Side-chain changes in a minibinder against a bacterial glutaredoxin domain

The target is a bacterial glutaredoxin domain-containing protein, modelled with this sequence: MAKLENHVLYWRPTCPFCVRVVNYLDEHGIECDMRNVLEDPTAYDDLVVIGGKRQIPCLVIEGRALYESSDIIEHCAQHA

The starting design is a minibinder of 66 residues: SRYEEFSAEALEGMTEGEFSEALEELLESGEVSVIQAEAFMAIWDAYKKGNLSAEEAEARFERLLA

Folding the sequences together gives this model.
């Protein structure tokens, strides 16, 4: 089990690429902080400030945005 | 048509986020099952990696929607 400190995943449960990322994390025992944009009314605004666009899934790592589900998964595999 | 977003022309200017929203709409309408959505995402991955042309991706999407 690994917790990725200072990592925040911005996601929506109805987004198939988001679910792909979450399923990967669950299957590999990887944890990080998560913000569900449907339940957190400020999440999209914060994401635009951090990464410049509303695209999800997005992994924010120490304040830097990483987009693209396959890149997020590769990052988590390398750092967990 | 509403499947226009999966044409070769649309794909060439599309982000993963835009593709994901289009796919999410098909899932919500029931036109695509969860298993089919996995196939859509696999085709998108192959296209973005350069293993499929936009035209080859379009043909595979059309087969899934047939």
């Amino acid at each position: 089990m690994a917790k990725l400190e200072n990592h925040v995943l911005y996601w929506r449960p109805t987004c198939p690429f988001c679910v792909r990322v979450v399923n990967y994390l669950d299957e590999h025992g990887i944890e990080c902080d998560m913000r569900n944009v449907l339940e957190d009314p400020t999440a999209y605004d914060d994401l635009v400030v951090i990464g410049g666009k509303r695209q999800i899934p997005c992994l924010v790592i120490e304040g830097r945005a990483l987009y693209e589900s396959s890149d997020i998964i590769e990052h988590c595999a390398q750092h967990a | 048509s509403r499947y226009e977003e999966f044409s070769a022309e649309a794909l060439e200017g599309m982000t993963e986020g835009e593709f994901s929203e289009a796919l999410e709409e098909l899932l919500e309408s029931g036109e695509v099952s969860v298993i089919q959505a996995e196939a859509f995402m696999a085709i998108w991955d192959a296209y973005k990696k350069g293993n499929l042309s936009a035209e080859e991706a379009e043909a595979r999407f059309e087969r899934l929607l047939a």

All structures and binding outcomes here are computed predictions, untested by experiment.

The first round makes V34P+Q36K in the binder's third helix, where neither Val34 nor Gln36 has a steady contact with the target. Computed binding stays about the same, and the starting design is retained. Pro34 and Lys36 also make no lasting contact, which probably explains why a proline and an added charge matter so little.

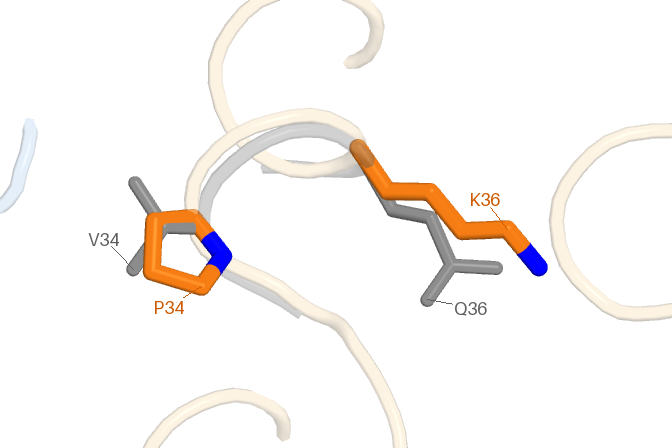
The V34P+Q36K site, with old side chains gray and new ones orange; target residues, blue in close-ups, are too distant to be drawn. The close-ups each come from a single predicted structure, whose polar contacts are dashed; the description keeps to bonds found in a majority of the models.

The second round combines G17E+I43L. Gly17, in the binder's second helix, grazes target Gln55, while Ile43 in the third has no regular partner. The pair is predicted to impair binding and is dropped. Glu17 only brushes target Arg54, Gln55 and Ile56, and binder Glu16 loses a hydrogen bond to target Ser69. The added side chain may disturb its neighbor, although the two changes are not tested separately.

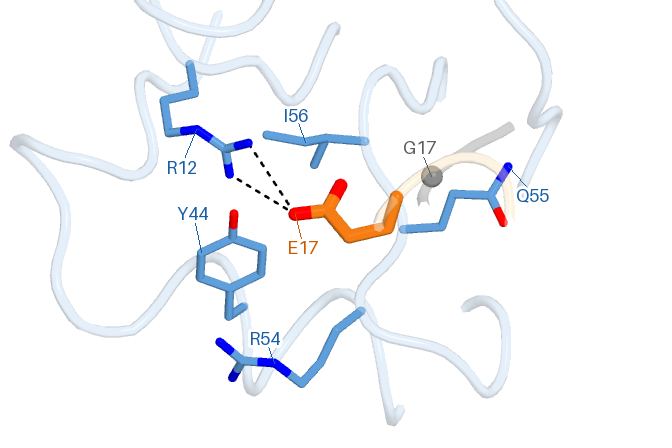
G17E beside target Arg54, Gln55 and Ile56.

Next comes E16D+E24I, both in the second helix. Binder Glu16 lies against target Phe17 and the like-charged Glu68 and hydrogen-bonds to Ser69, including its backbone. Binder Glu24 forms a salt bridge with target Arg12 and rests against Thr14, to which it also hydrogen-bonds. Computed binding goes down sharply, and the pair is discarded. The variant cannot be placed reliably on the target. Aspartate may be too short to reach Ser69, and isoleucine cannot form a salt bridge, so either could be responsible.

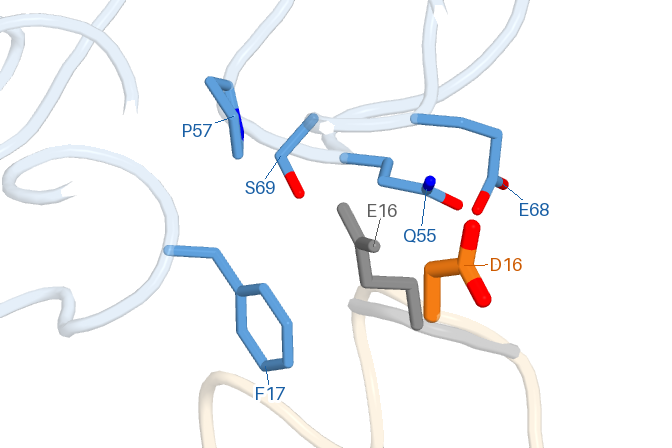
E16D laid onto the earlier design's pose, near target Phe17, Glu68 and Ser69.

In the fourth round, E16Y+D45N replaces the glutamate that bonds to target Ser69 and the third-helix aspartate that forms a salt bridge with target Arg20. This is predicted to be very harmful, and neither change is kept. No dependable arrangement of the complex emerges. Both changes remove a carboxylate from the interface, plausibly weakening two polar attachments at once.

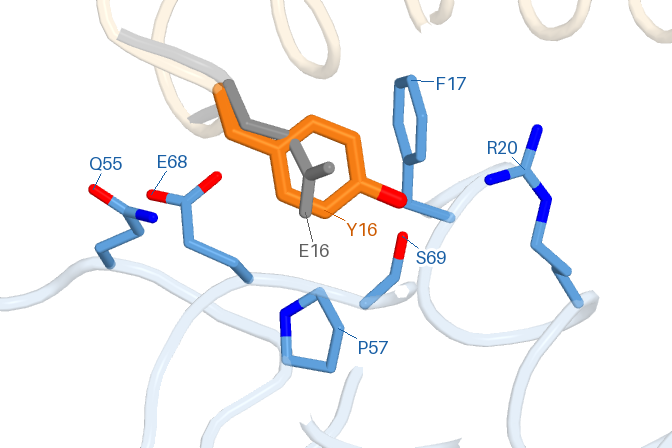
E16Y superimposed on the earlier pose, with target Phe17, Arg20, Glu68 and Ser69.

The fifth round, E21D, shortens a second-helix residue in only marginal contact with target Arg12. The change is predicted to be harmless but brings no gain, so it is left behind. Asp21 does form a salt bridge with Arg12. That arginine already pairs with binder Glu24, and a second acidic partner may add little.

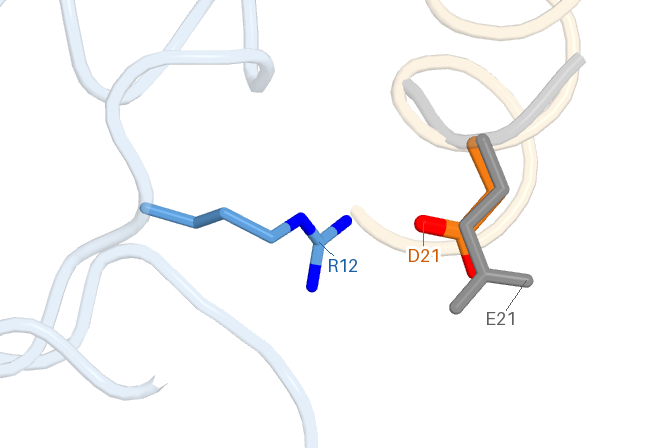
E21D next to target Arg12.

E24D then applies the same shortening to the binder glutamate that engages target Arg12 and Thr14. Computed binding goes down, and Glu24 stays. Asp24 preserves the salt bridge but loses both the hydrogen bond and the packing with Thr14, while binder Met41 loses its contact with target Arg20. Charge alone seems insufficient here: glutamate's extra methylene probably lets it reach both partners.

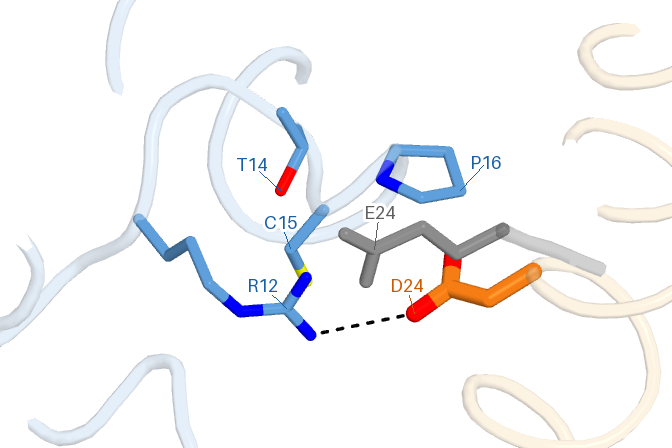
E24D with target Arg12, Thr14, Cys15 and Pro16.

The seventh round makes I35A+D45Y in the third helix. Ile35 has no stable target contact, and Asp45 pairs with target Arg20. The combination is predicted to improve binding and becomes the best design so far. Tyr45 lies against target Phe17, Arg20 and Ser70 and hydrogen-bonds to Arg20 and Ser69, while binder Glu38 takes over the salt bridge to Arg20. Tyrosine offers a broad ring for packing as well as a polar hydroxyl, which may explain the gain, though a contribution from the non-contacting Ala35 cannot be excluded.

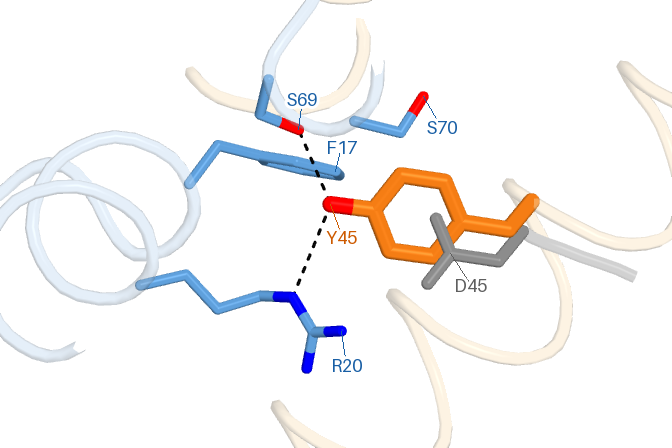
D45Y among target Phe17, Arg20, Ser69 and Ser70.

On this new background, E24S puts a small hydroxyl side chain in place of the glutamate spanning target Arg12 and Thr14. Computed binding falls steeply, and the change is rejected. Ser24 hydrogen-bonds to the backbone of Thr14, but this apparently cannot make up for the lost salt bridge and packing.

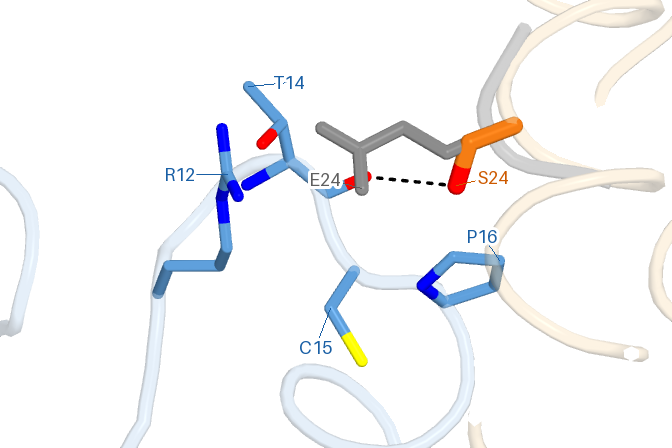
E24S facing target Arg12, Thr14, Cys15 and Pro16.

The ninth round, E16Y+S20W, introduces two aromatic residues into the second helix. Binder Glu16 and Ser20 both rest on target Phe17, and Glu16 also bonds to Ser69. The pair is predicted to impair binding severely and is set aside. The modelled placement is too uncertain to assign contacts. Lost hydrogen bonds, crowding by tryptophan, or both could account for the result.

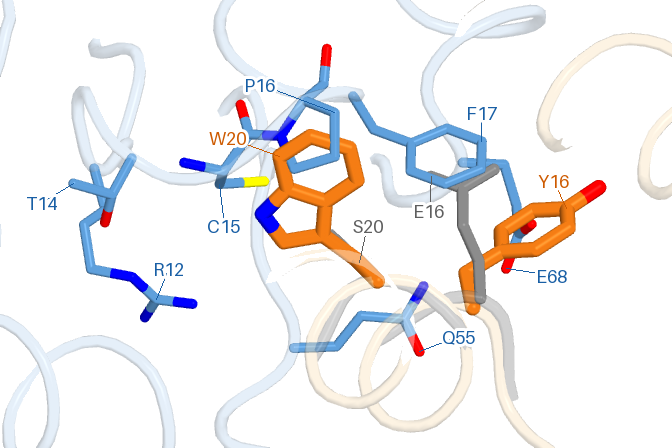
E16Y+S20W laid onto the earlier pose, near target Pro16, Phe17 and Glu68.

The tenth round, S20G, removes the binder serine side chain that sits against target Phe17. Computed binding goes up, and Gly20 is carried forward with Ala35 and Tyr45. Glycine makes only light contact with target Pro16 and Phe17, so new contacts do not explain the gain. Although glycine usually destabilizes a helix, here it may leave room for these two rings to settle against the binder.

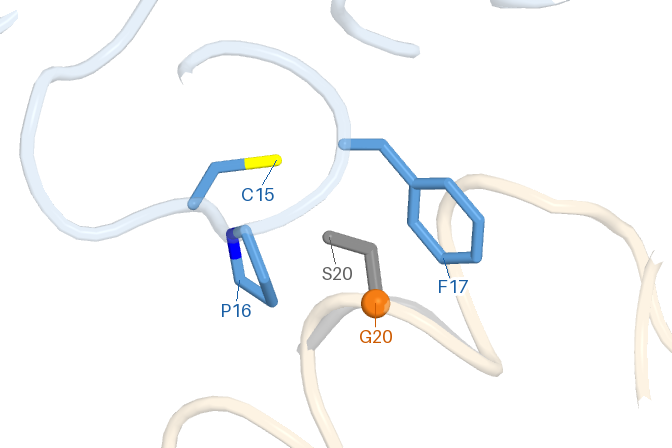
S20G opposite target Cys15, Pro16 and Phe17.

E16H follows, replacing the binder glutamate that now lies against target Phe17, Glu68 and Ser69 and still hydrogen-bonds to the serine. The change is predicted to be very harmful and is not adopted. With histidine, the binder has no well-defined position on the target. An imidazole ring probably cannot reproduce the way a carboxylate accepts hydrogen bonds from Ser69.

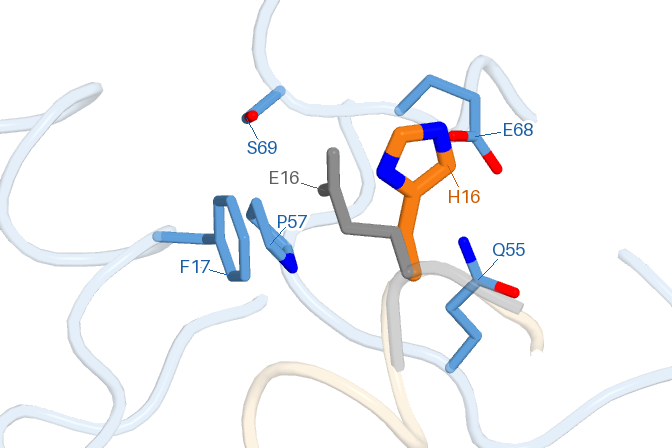
E16H superimposed on the earlier pose, beside target Phe17, Glu68 and Ser69.

The twelfth round is E31Y+Y45D. Binder Glu31 is a loop residue without a steady target partner, whereas Tyr45 contacts target Phe17, Arg20, Ser69 and Ser70. Computed binding goes down, leaving the best design so far unchanged. Tyr31 finds no lasting contact, and Asp45 regains its salt bridge to Arg20 while the ring's contacts and the bridge from binder Glu38 disappear. This supports a preference for tyrosine at position 45, although a second change again accompanies the comparison.

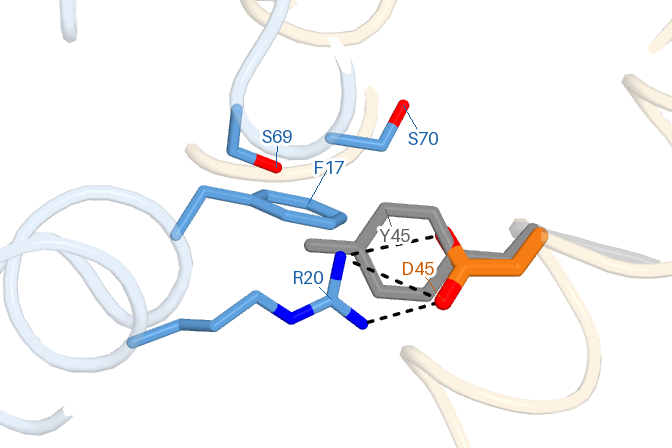
Y45D with target Phe17, Arg20, Ser69 and Ser70.

In the thirteenth round, E16G+E38K removes the binder side chain bonded to target Ser69 and reverses the charge of the one paired with target Arg20. A large drop in computed binding follows, and both glutamates are retained. The variant has no trustworthy docked structure. Glycine cannot supply side-chain hydrogen bonds and lysine may repel Arg20, but their shares of the loss are unknown.

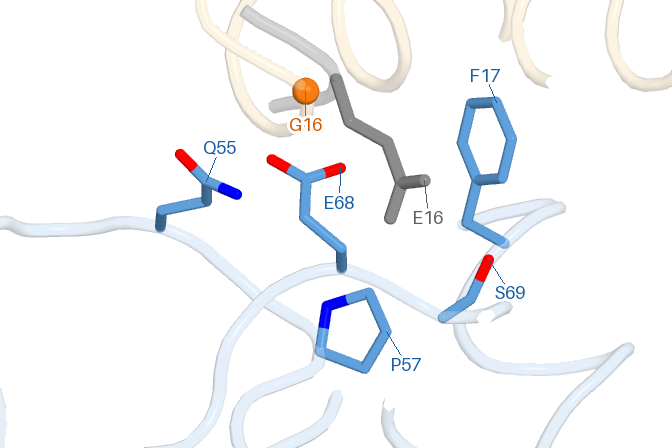
E16G near target Phe17, Glu68 and Ser69.

E16Q keeps the approximate size and shape of binder Glu16, the partner of target Ser69, while removing its negative charge near target Glu68. It is predicted to impair binding greatly and is discarded. Once more, the complex cannot be modelled with confidence. The carboxylate's strength as a hydrogen-bond acceptor seems to outweigh any repulsion from Glu68.

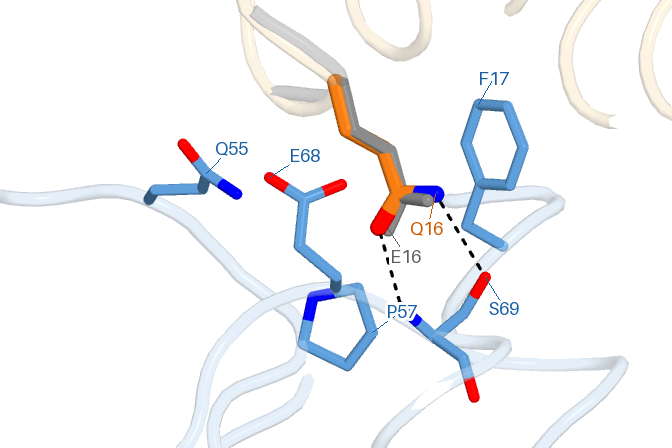
E16Q alongside target Phe17, Glu68 and Ser69.

The fifteenth round, E24N, substitutes a shorter, neutral amide for the binder glutamate that contacts target Arg12 and Thr14. Computed binding goes down by a wide margin, so Glu24 remains. Asn24 still leans on Thr14 but forms neither the salt bridge nor the hydrogen bond. Together with the large loss for serine and the more moderate one for aspartate, this suggests that both charge and length matter.

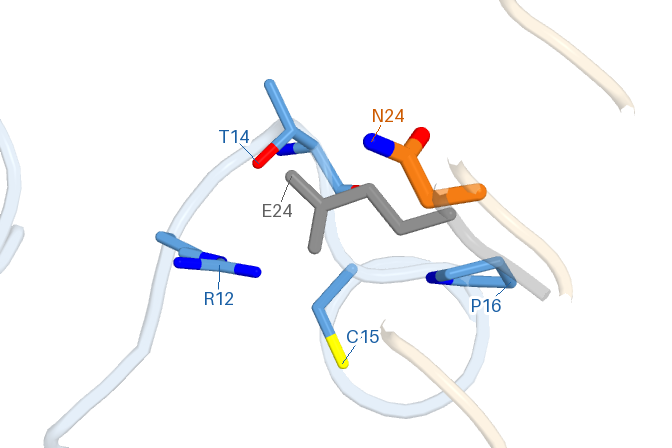
E24N beside target Arg12, Thr14, Cys15 and Pro16.

The sixteenth round makes E12R+T15N. Glu12, in the binder's first helix, has no persistent target contact, and Thr15 in the following loop just brushes target Gln55. The pair is predicted to be helpful, and both changes are kept. Asn15 rests against Gln55 and hydrogen-bonds to it, as suits two amides that can each donate and accept. This is a plausible source of the gain, but the binder's new Arg12, though it makes no steady contact, could act indirectly.

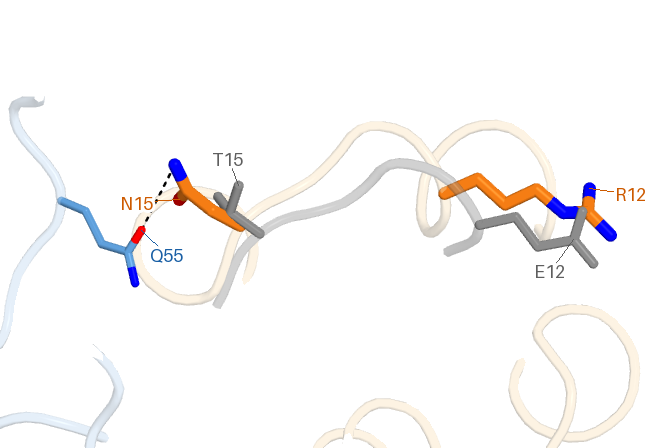
E12R+T15N shown with target Gln55.

The best design overall carries E12R+T15N+S20G+I35A+D45Y. Its computed binding is far better than that of the starting design, and its interface is predicted with confidence.

Its sequence is: SRYEEFSAEALRGMNEGEFGEALEELLESGEVSVAQAEAFMAIWYAYKKGNLSAEEAEARFERLLA

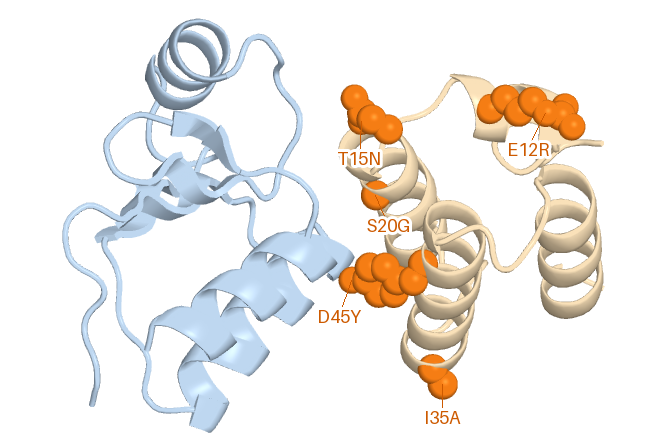
The whole final complex, with the target pale blue, the binder pale orange and side chains that differ from the start as orange spheres.

Against this target, the predictions favor a nonpolar patch flanked by precisely placed polar groups. Binder Phe19, Leu23, Leu27, Met41 and Trp44 cover target Pro16 and Phe17, although no round tests alternatives to them. Two binder glutamates appear to anchor this patch, Glu16 at target Ser69 and Glu24 at target Arg12 and Thr14. Glycine is favored over serine at binder position 20. With less certainty, because they arise from paired changes, the predictions also favor tyrosine at 45 against target Phe17 and Arg20, an acidic residue at 38 to pair with that arginine, and asparagine at 15 to meet target Gln55.

The changes to avoid are chiefly replacements of binder Glu16 or Glu24, where even a close chemical relative lowers computed binding. Glutamate at 17, a bulky ring at 20 and a positive charge at 38 are also suspect, though each appears only alongside another change. An extra salt bridge, as at position 21, need not raise computed binding: the favored polar side chains tend to combine hydrogen bonding with close packing against the target.